# A nanobody against gamma-glutamylcyclotransferase: changes at the binding surface

Target, gamma-glutamylcyclotransferase from Burkholderiales: MPAAQLFFVYGTLRRGDDNDITLLKPAPKFLGQTSIAGTMYHFGGYPGVILGYEKSGHGQIVGEVYEVSPELEKVLDAIEAQYPVAPDYYIKRSITLSLQAGGAPVQAFVYEVNPVYTLGKPIIASGDWVKDR

Starting binder, a nanobody numbered sequentially from its first residue: QVQLQESGGGLVQAGGSLRLSCAASGTGFSILVMGWYRQAPGKERELVAGISDDESTDYADSVKGRFTISRDNAKNTVYLQMNSLKPEDTAVYYCAVLALDLEVDGALYYYWGQGTQVTVSS

Co-folded model of the target and the binder:
């Protein structure tokens, strides 16, 4: 049986947004809010991010970390696969993050936008979709 | 910094073809995505096509099946093969690049060419 995984969500899956992860079943466990390095782009109703390019590290992405059951992971994958441009629009990526300063690093999945779709899209400088959507 | 040089625009009759090229030059950058936007008079600039360094592509619906984007990474050059051209394709076509600026801050920036006119007559 696959184990529960951590997910970093930054967009429509955040609490209070259109696909609020806390309203999905089976319910995830909230572990905290944190920021990671990257650039957030505006796609007109949802965001996408490019994370941690080799020398890119000056922007921030505000997000929430959840512990997600294997069943909920399938739901998240399905939600992210239905965005209108293409099935390869979001790429599930494993990243290293810390939930708090000085905390042990953990692995989390994130849905990073395929960079090809970001050309010309407005940048959300704050990296906080819920605040600046 | 990145400097962009477009070429290949011009006048063509409907049903014809053109091939646009855009060469990126300069130092201190790493190119992630290259592509094309276009702007017709009185209209907003719109995406035509993009291609990433792994050769993933994105096309506007209005050009799918007619336009093909490709890139030559050795030359830092992107190409747009435009077939079955329509008068509605008439616009200034701008080369666009998303690149890391390795000299200043390692952040991603957009770079834009000066544009090349494509005119499709009926």
């Amino acid at each position: 049986m696959p184990a529960a995984q951590l997910f970093f969500v930054y967009g429509t899956l955040r609490r209070g947004d259109d696909n609020d992860i806390t309203l999905l079943k089976p319910a995830p466990k909230f572990l905290g809010q944190t920021s990671i390095a990257g650039t957030m782009y505006h796609f007109g109703g949802y965001p996408g991010v490019i994370l941690g390019y080799e020398k890119s590290g000056h922007g921030q992405i505000v997000g929430e970390v959840y512990e997600v059951s294997p069943e909920l992971e399938k739901v998240l994958d399905a939600i992210e696969a239905q965005y209108p441009v293409a099935p390869d629009y979001y790429i599930k990526r494993s990243i290293t993050l810390s939930l708090q300063a000085g905390g042990a690093p953990v692995q989390a999945f994130v849905y990073e936008v395929n960079p090809v779709y970001t050309l010309g899209k407005p940048i959300i400088a704050s990296g906080d979709w819920v605040k600046d959507r | 910094q990145v400097q962009l040089q477009e070429s290949g625009g011009g006048l063509v009759q409907a049903g014809g073809s053109l091939r646009l090229s855009c060469a990126a030059s300069g130092t201190g950058f790493s190119i992630l995505v290259m592509g094309w936007y276009r702007q017709a008079p009185g209209k907003e600039r719109e995406l035509v096509a993009g291609i990433s360094d792994d050769e993933s592509t994105d096309y506007a619906d209005s050009v799918k099946g007619r336009f093909t984007i490709s890139r030559d990474n050795a030359k830092n050059t992107v190409y747009l093969q435009m077939n079955s051209l329509k008068p509605e394709d008439t616009a200034v076509y701008y080369c666009a690049v998303l690149a890391l600026d390795l000299e200043v801050d390692g952040a991603l920036y957009y770079y834009w060419g000066q544009g090349t006119q494509v005119t499709v007559s009926s």

No laboratory test stands behind any effect on binding described here; the structures and the outcomes alike came from computational prediction.

## Trial 1: L98->K

The first change fell in CDR3 of the binder, where L98 made light contact with the target's Y41, I50, T118 and L119. Lysine replaced a nonpolar side chain with a long, positively charged one.

Predicted binding affinity following L98->K turned out far lower, and the starting design remained the working design. The model did not place K98 dependably, so no new contacts could be read. The likely reason is that a charge was poorly suited to a spot bordered by the nonpolar I50 and L119.

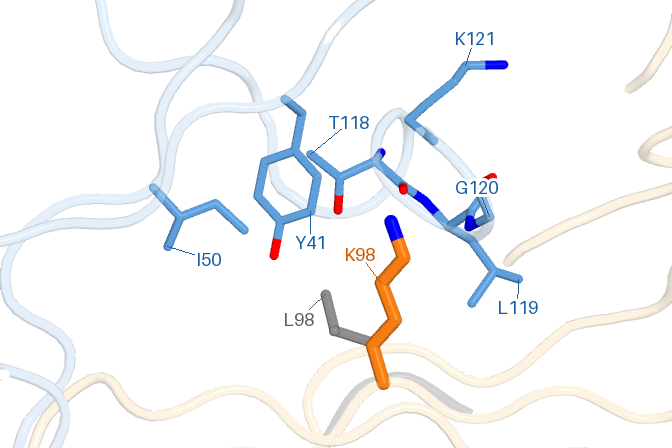
L98->K laid onto the earlier design's pose, near target residues Y41, I50, T118, L119, G120 and K121; the old side chain is gray, the new one orange and the target blue. Each close-up shows one of several predicted models, with close polar atoms joined by dashes; the text counts only contacts that most of the models share.

## Trial 2: L32->I and S56->W

Two changes were made together. In CDR1, L32 packed against the target's P115, and isoleucine kept a nonpolar side chain of similar size there. In CDR2, the small S56 rested on the target's V116, and tryptophan put a large aromatic ring in its place.

The L32->I, S56->W variant of the binder gained affinity in the prediction, and it became the working design. I32 still packed against P115, while W56 reached D88 and N114 as well as V116. The binder's D58 lost its contact with V116. The broader surface of tryptophan probably helped, but the two changes were not tested apart, so neither can be given the credit alone.

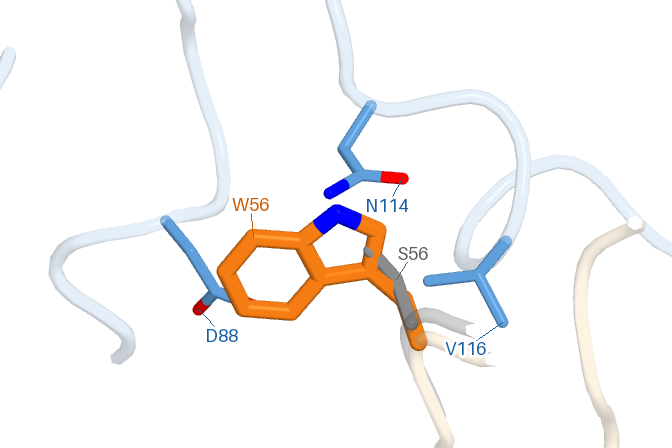
S56->W in CDR2, with target residues D88, N114 and V116.

## Trial 3: L98->K

The lysine change at position 98 was now applied to the new working design. L98 still made only light contact with the target's Y41, I50, T118 and L119, so the question was whether the altered CDR1 and CDR2 left more room for a charge in CDR3.

Applied to this binder, L98->K was predicted to be strongly detrimental to binding the target, and the working design stayed as it was. Once more the position of K98 could not be trusted. The same inference holds as before: a positive charge gained little from largely nonpolar neighbors, and the changes at 32 and 56 did not alter that.

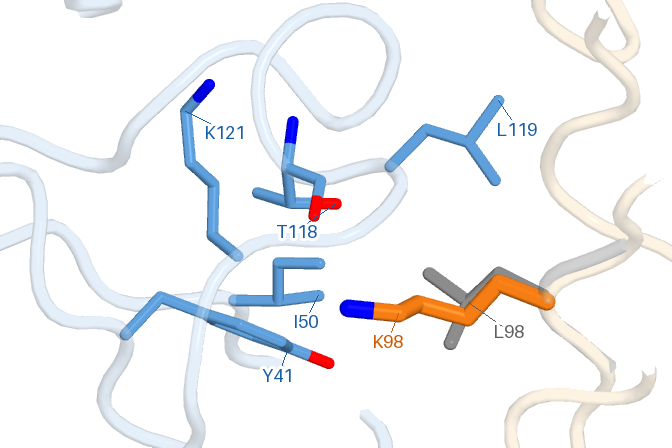
L98->K laid onto the earlier design's pose, near target residues Y41, I50, T118, L119 and K121.

## Trial 4: V33->T and L100->R

V33, in CDR1, packed against three target residues: P115, V116 and L119. L100, in CDR3, packed against the target's Y53. Threonine is close to valine in size but carries a polar hydroxyl group; arginine is longer than leucine and positively charged.

Status of V33->T with L100->R: predicted affinity was greatly diminished versus the working design, which was kept. Neither new side chain was placed with confidence. Both changes brought polarity to nonpolar contacts, a plausible cause of the loss, but the trial cannot say which of them did more harm.

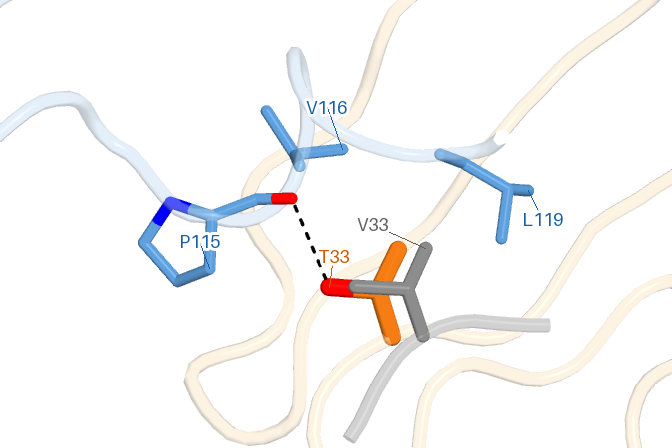
V33->T in CDR1, with target residues P115, V116 and L119.

## Trial 5: S52->N

S52, in CDR2, packed against the target's V116. Asparagine is also polar and uncharged, but it is larger, so this change mainly tested size.

Predicted binding affinity following S52->N turned out far lower, and the working design was retained. The model offered no reliable arrangement for N52. Since both residues are polar, the added bulk is the likelier problem, though without a trustworthy position for N52 this remains a guess.

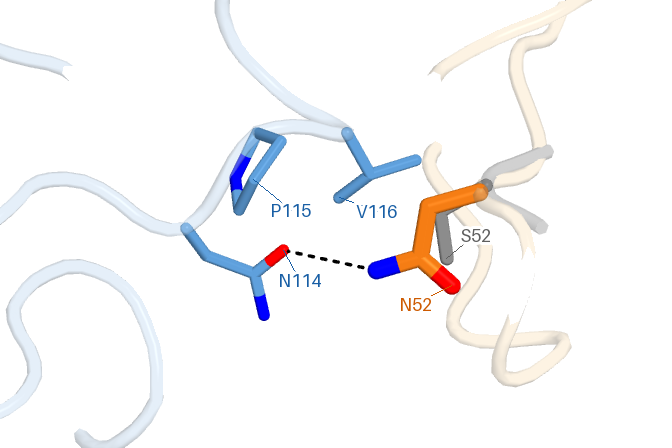
S52->N in CDR2, with target residues N114, P115 and V116.

## Trial 6: T57->K and L98->K

Here the lysine at 98 was joined by a second one in CDR2. T57 only grazed the target's V116, and L98 had its usual light contacts with Y41, I50, T118 and L119. Together the changes added two positive charges to the binder.

The T57->K, L98->K variant of the binder lost a great deal of affinity in the prediction, and the working design was unchanged. Neither lysine had a dependable position. L98->K alone had already brought a large predicted loss in this same design, so it could account for the result; the effect of T57->K stayed hidden.

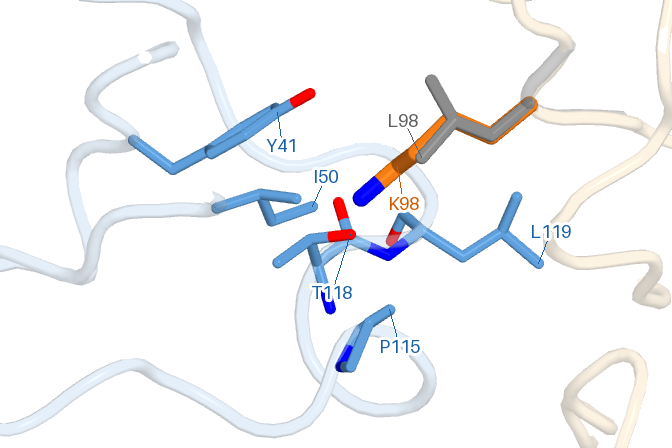
L98->K laid onto the earlier design's pose, near target residues Y41, I50, P115, T118 and L119.

## Trial 7: G106->D

G106, in CDR3, made slight contact with the target's Y53. Aspartate gave this position a side chain and a negative charge, with the target's positively charged K55 in the neighborhood.

Applied to this binder, G106->D was predicted to be strongly detrimental to binding the target, so the working design did not change. The placement of D106 was too uncertain to interpret. Opposite charges might have been expected to help near K55, so the contacts do not explain the loss. Replacing glycine, the most flexible residue, may have disturbed the loop.

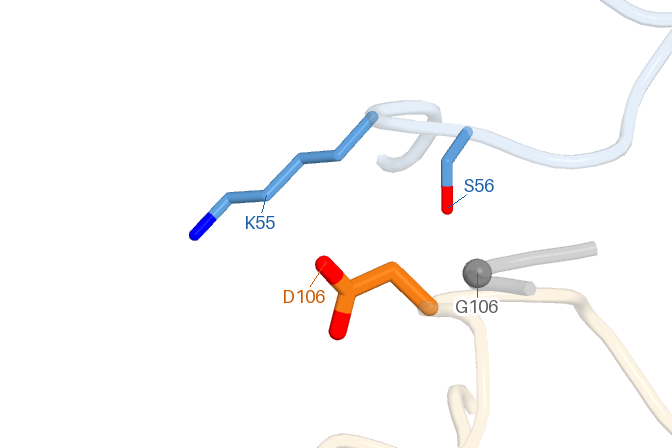
G106->D in CDR3, with target residues K55 and S56.

## Trial 8: I51->Y and A107->N

I51, in CDR2, lightly touched the target's V116, while A107, in CDR3, had no steady contact with the target. Tyrosine brought a larger, aromatic side chain to the first position, and asparagine a larger, polar one to the second.

Status of I51->Y with A107->N: predicted affinity was greatly diminished versus the working design, which was carried on. No reliable contacts emerged for either new residue. Both changes added bulk, which may have been hard to accommodate, but the pair leaves the responsible position unknown.

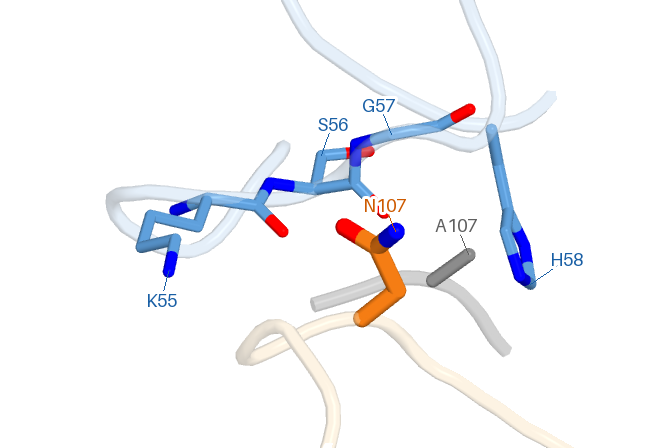
A107->N in CDR3, with target residues K55, S56, G57 and H58.

## Trial 9: I51->L and Y110->K

At position 51, which lightly touched the target's V116, leucine was a mild substitution for isoleucine. Position 110, in CDR3, was much busier. Y110 packed against the target's Y41, L119, G120 and I123, and its side chain hydrogen-bonded to the backbone of T118, G120 and K121. Lysine replaced that aromatic ring with a flexible, positively charged chain.

Predicted binding affinity following I51->L and Y110->K turned out far lower, and the working design was kept. The model settled on no clear position for either residue. Repulsion between K110 and the target's K121 is a reasonable suspicion, though the share due to I51->L was not isolated.

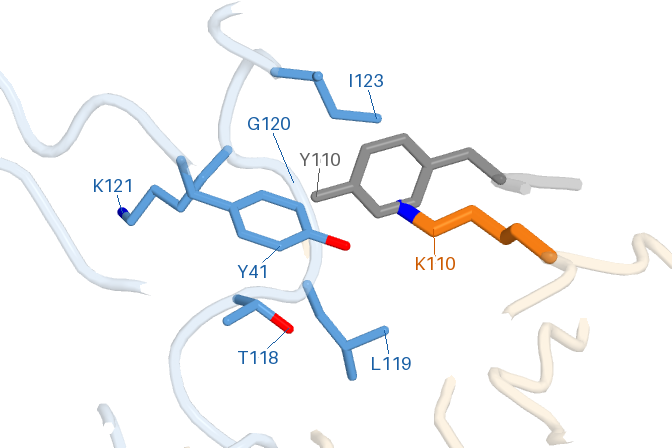
Y110->K in CDR3, with target residues Y41, T118, L119, G120, K121 and I123.

## Trial 10: L100->I

L100, in CDR3, packed against the target's Y53. Isoleucine has the same number of atoms as leucine and is equally nonpolar, differing only in where its chain branches.

The L100->I variant of the binder roughly kept its affinity in the prediction; with no gain, the working design still had leucine here. I100 packed against Y53 just as L100 had. Similar size and the same nonpolar character probably account for the even result.

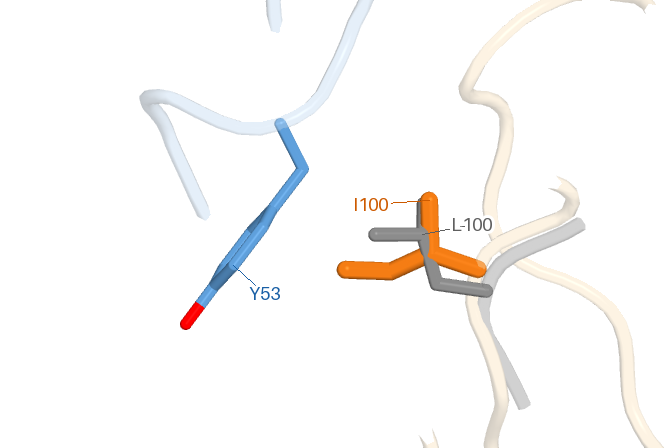
L100->I in CDR3, with target residue Y53.

## Trial 11: D105->L and A107->H

D105, in CDR3, lightly touched the target's K55, S56 and H58. Its neighbor but one, A107, had no steady contact. Leucine removed the negative charge at 105, and histidine added a larger, polar ring at 107.

Applied to this binder, D105->L with A107->H was predicted to be strongly detrimental to binding the target, and the working design stood. Neither new side chain could be located with confidence. Losing a negative charge close to K55 may have mattered, but the added histidine could equally have contributed.

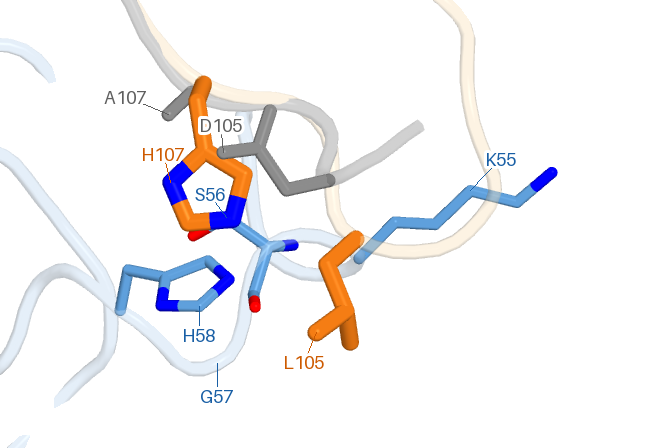
D105->L and A107->H laid onto the earlier design's pose, near target residues K55, S56, G57 and H58.

## Trial 12: L108->A and Y110->M

L108, in CDR3, packed against the target's I50, and alanine cut that side chain short. Y110 again had its packing against Y41, L119, G120 and I123 and its hydrogen bonds to the backbone of T118, G120 and K121. Methionine offered a nonpolar chain that could not replace those bonds.

Status of L108->A with Y110->M: predicted affinity was plainly diminished versus the working design, which was retained. A108 only brushed T39 and Y41, and M110 kept packing against L119 alone. Elsewhere, the binder's Y37 gained a hydrogen bond to the backbone of G120 and L47 packed against L119, but S52 lost V116 and A96 lost L119. The smaller nonpolar surface at 108 probably contributed, with the two changes again inseparable.

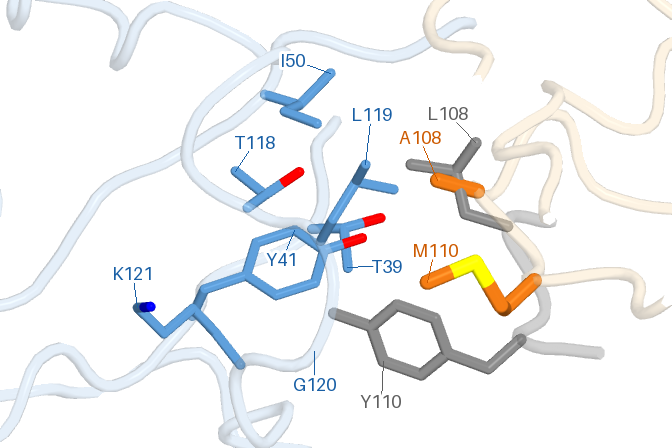
L108->A and Y110->M in CDR3, with target residues T39, Y41, I50, T118, L119, G120 and K121.

## Trial 13: Y110->D

This trial changed position 110 alone. Aspartate gave up the aromatic ring that packed against the target's Y41, L119, G120 and I123, along with the tyrosine's hydrogen bonds to the backbone of T118, G120 and K121. In return it brought a negative charge.

Predicted binding affinity following Y110->D turned out higher, and this variant became the working design. Yet D110 touched only L119 and G120, and lightly, so the visible contacts do not explain the gain. A negative charge in the vicinity of the positively charged K121 may have been favorable, although no direct contact between them was modelled.

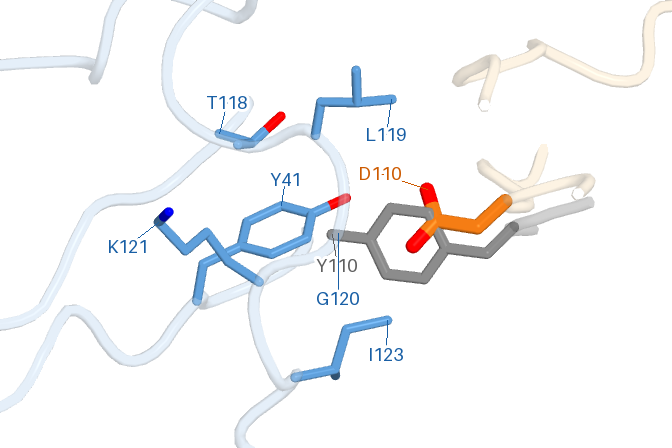
Y110->D in CDR3, with target residues Y41, T118, L119, G120, K121 and I123.

## Trial 14: L98->K and L100->I

In the new working design, L98 still lightly touched the target's Y41, I50, T118 and L119, but L100 no longer had a steady contact. Lysine and isoleucine were introduced together.

The L98->K, L100->I variant of the binder lost a great deal of affinity in the prediction, leaving the working design as it was. This time K98 had a readable position: it hydrogen-bonded to Y41 and packed against I50, T118 and L119. I100 lightly touched K55. Meanwhile the binder's Y37 and W112 lost packing against G120, and S52 lost V116. The new contacts at 98 apparently did not repay the cost of placing a charge there and the losses elsewhere.

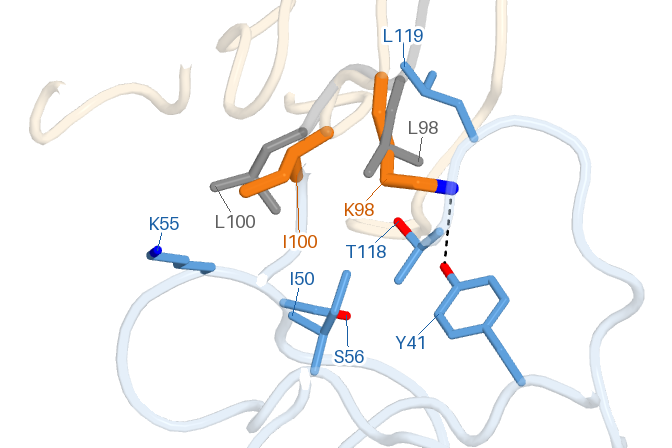
L98->K and L100->I in CDR3, with target residues Y41, I50, K55, S56, T118 and L119.

## Trial 15: G106->D

Aspartate at 106 was now tried beside D110. In this working design, G106 had no steady contact with the target.

Applied to this binder, G106->D was predicted to be about neutral for binding the target, so the working design kept its glycine. D106 packed against the target's K55, a sensible pairing of opposite charges, but one that brought no clear benefit. Why the same change was so costly before Y110->D and harmless after it cannot be read from the contacts.

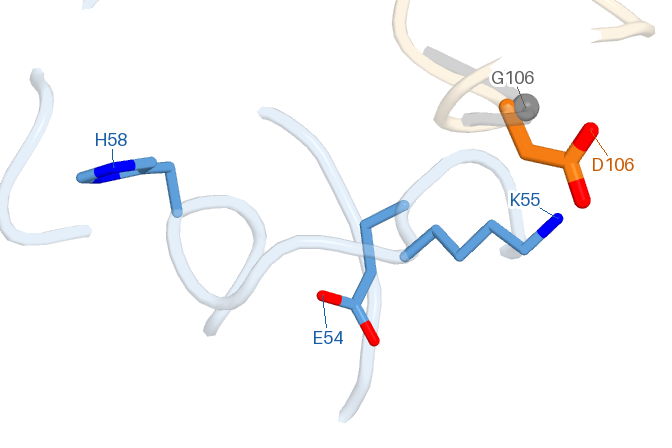
G106->D in CDR3, with target residues E54, K55 and H58.

## The final design

The best design overall was the one from trial 13, carrying L32->I, S56->W and Y110->D. Its predicted affinity was far better than that of the starting binder, and its modelled interface was held with moderate confidence.

Final binder: QVQLQESGGGLVQAGGSLRLSCAASGTGFSIIVMGWYRQAPGKERELVAGISDDEWTDYADSVKGRFTISRDNAKNTVYLQMNSLKPEDTAVYYCAVLALDLEVDGALYDYWGQGTQVTVSS

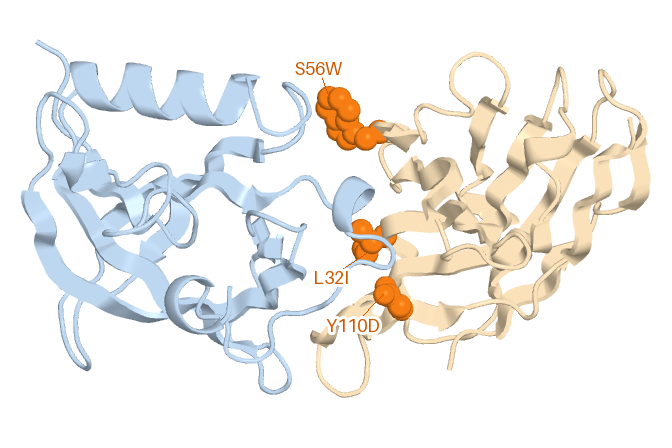
The whole final complex, with the target pale blue, the binder pale orange and the side chains that differ from the start shown as orange spheres.

## What this target wants from a binder

The predictions favor a mostly nonpolar surface against the target's P115, V116 and L119. In the final model, I32 and V33 supplied it from CDR1 and A96 from CDR3, while L108 packed against I50. The framework residues Y37 and W112 held G120, and Y37 also hydrogen-bonded to the backbone of L119. Keeping nonpolar side chains at 33 and 108 is the cautious choice, though both were changed only alongside other residues.

In CDR2, the predictions favor a small serine at 52 and a broad aromatic residue at 56, the latter with some doubt because S56->W arrived with L32->I. Position 98 gave the most consistent warning: lysine brought a large predicted loss in every trial, alone or in company. At 100, isoleucine served about as well as leucine when tested alone.

Charge deserves care near the target's K55 and K121. At 110, aspartate was favored over tyrosine, while lysine and methionine appeared only in losing pairs. Keeping D105 is prudent, if unproven. Aspartate at 106 depended on the rest of the design, which is a reason to test a change again once its surroundings have changed.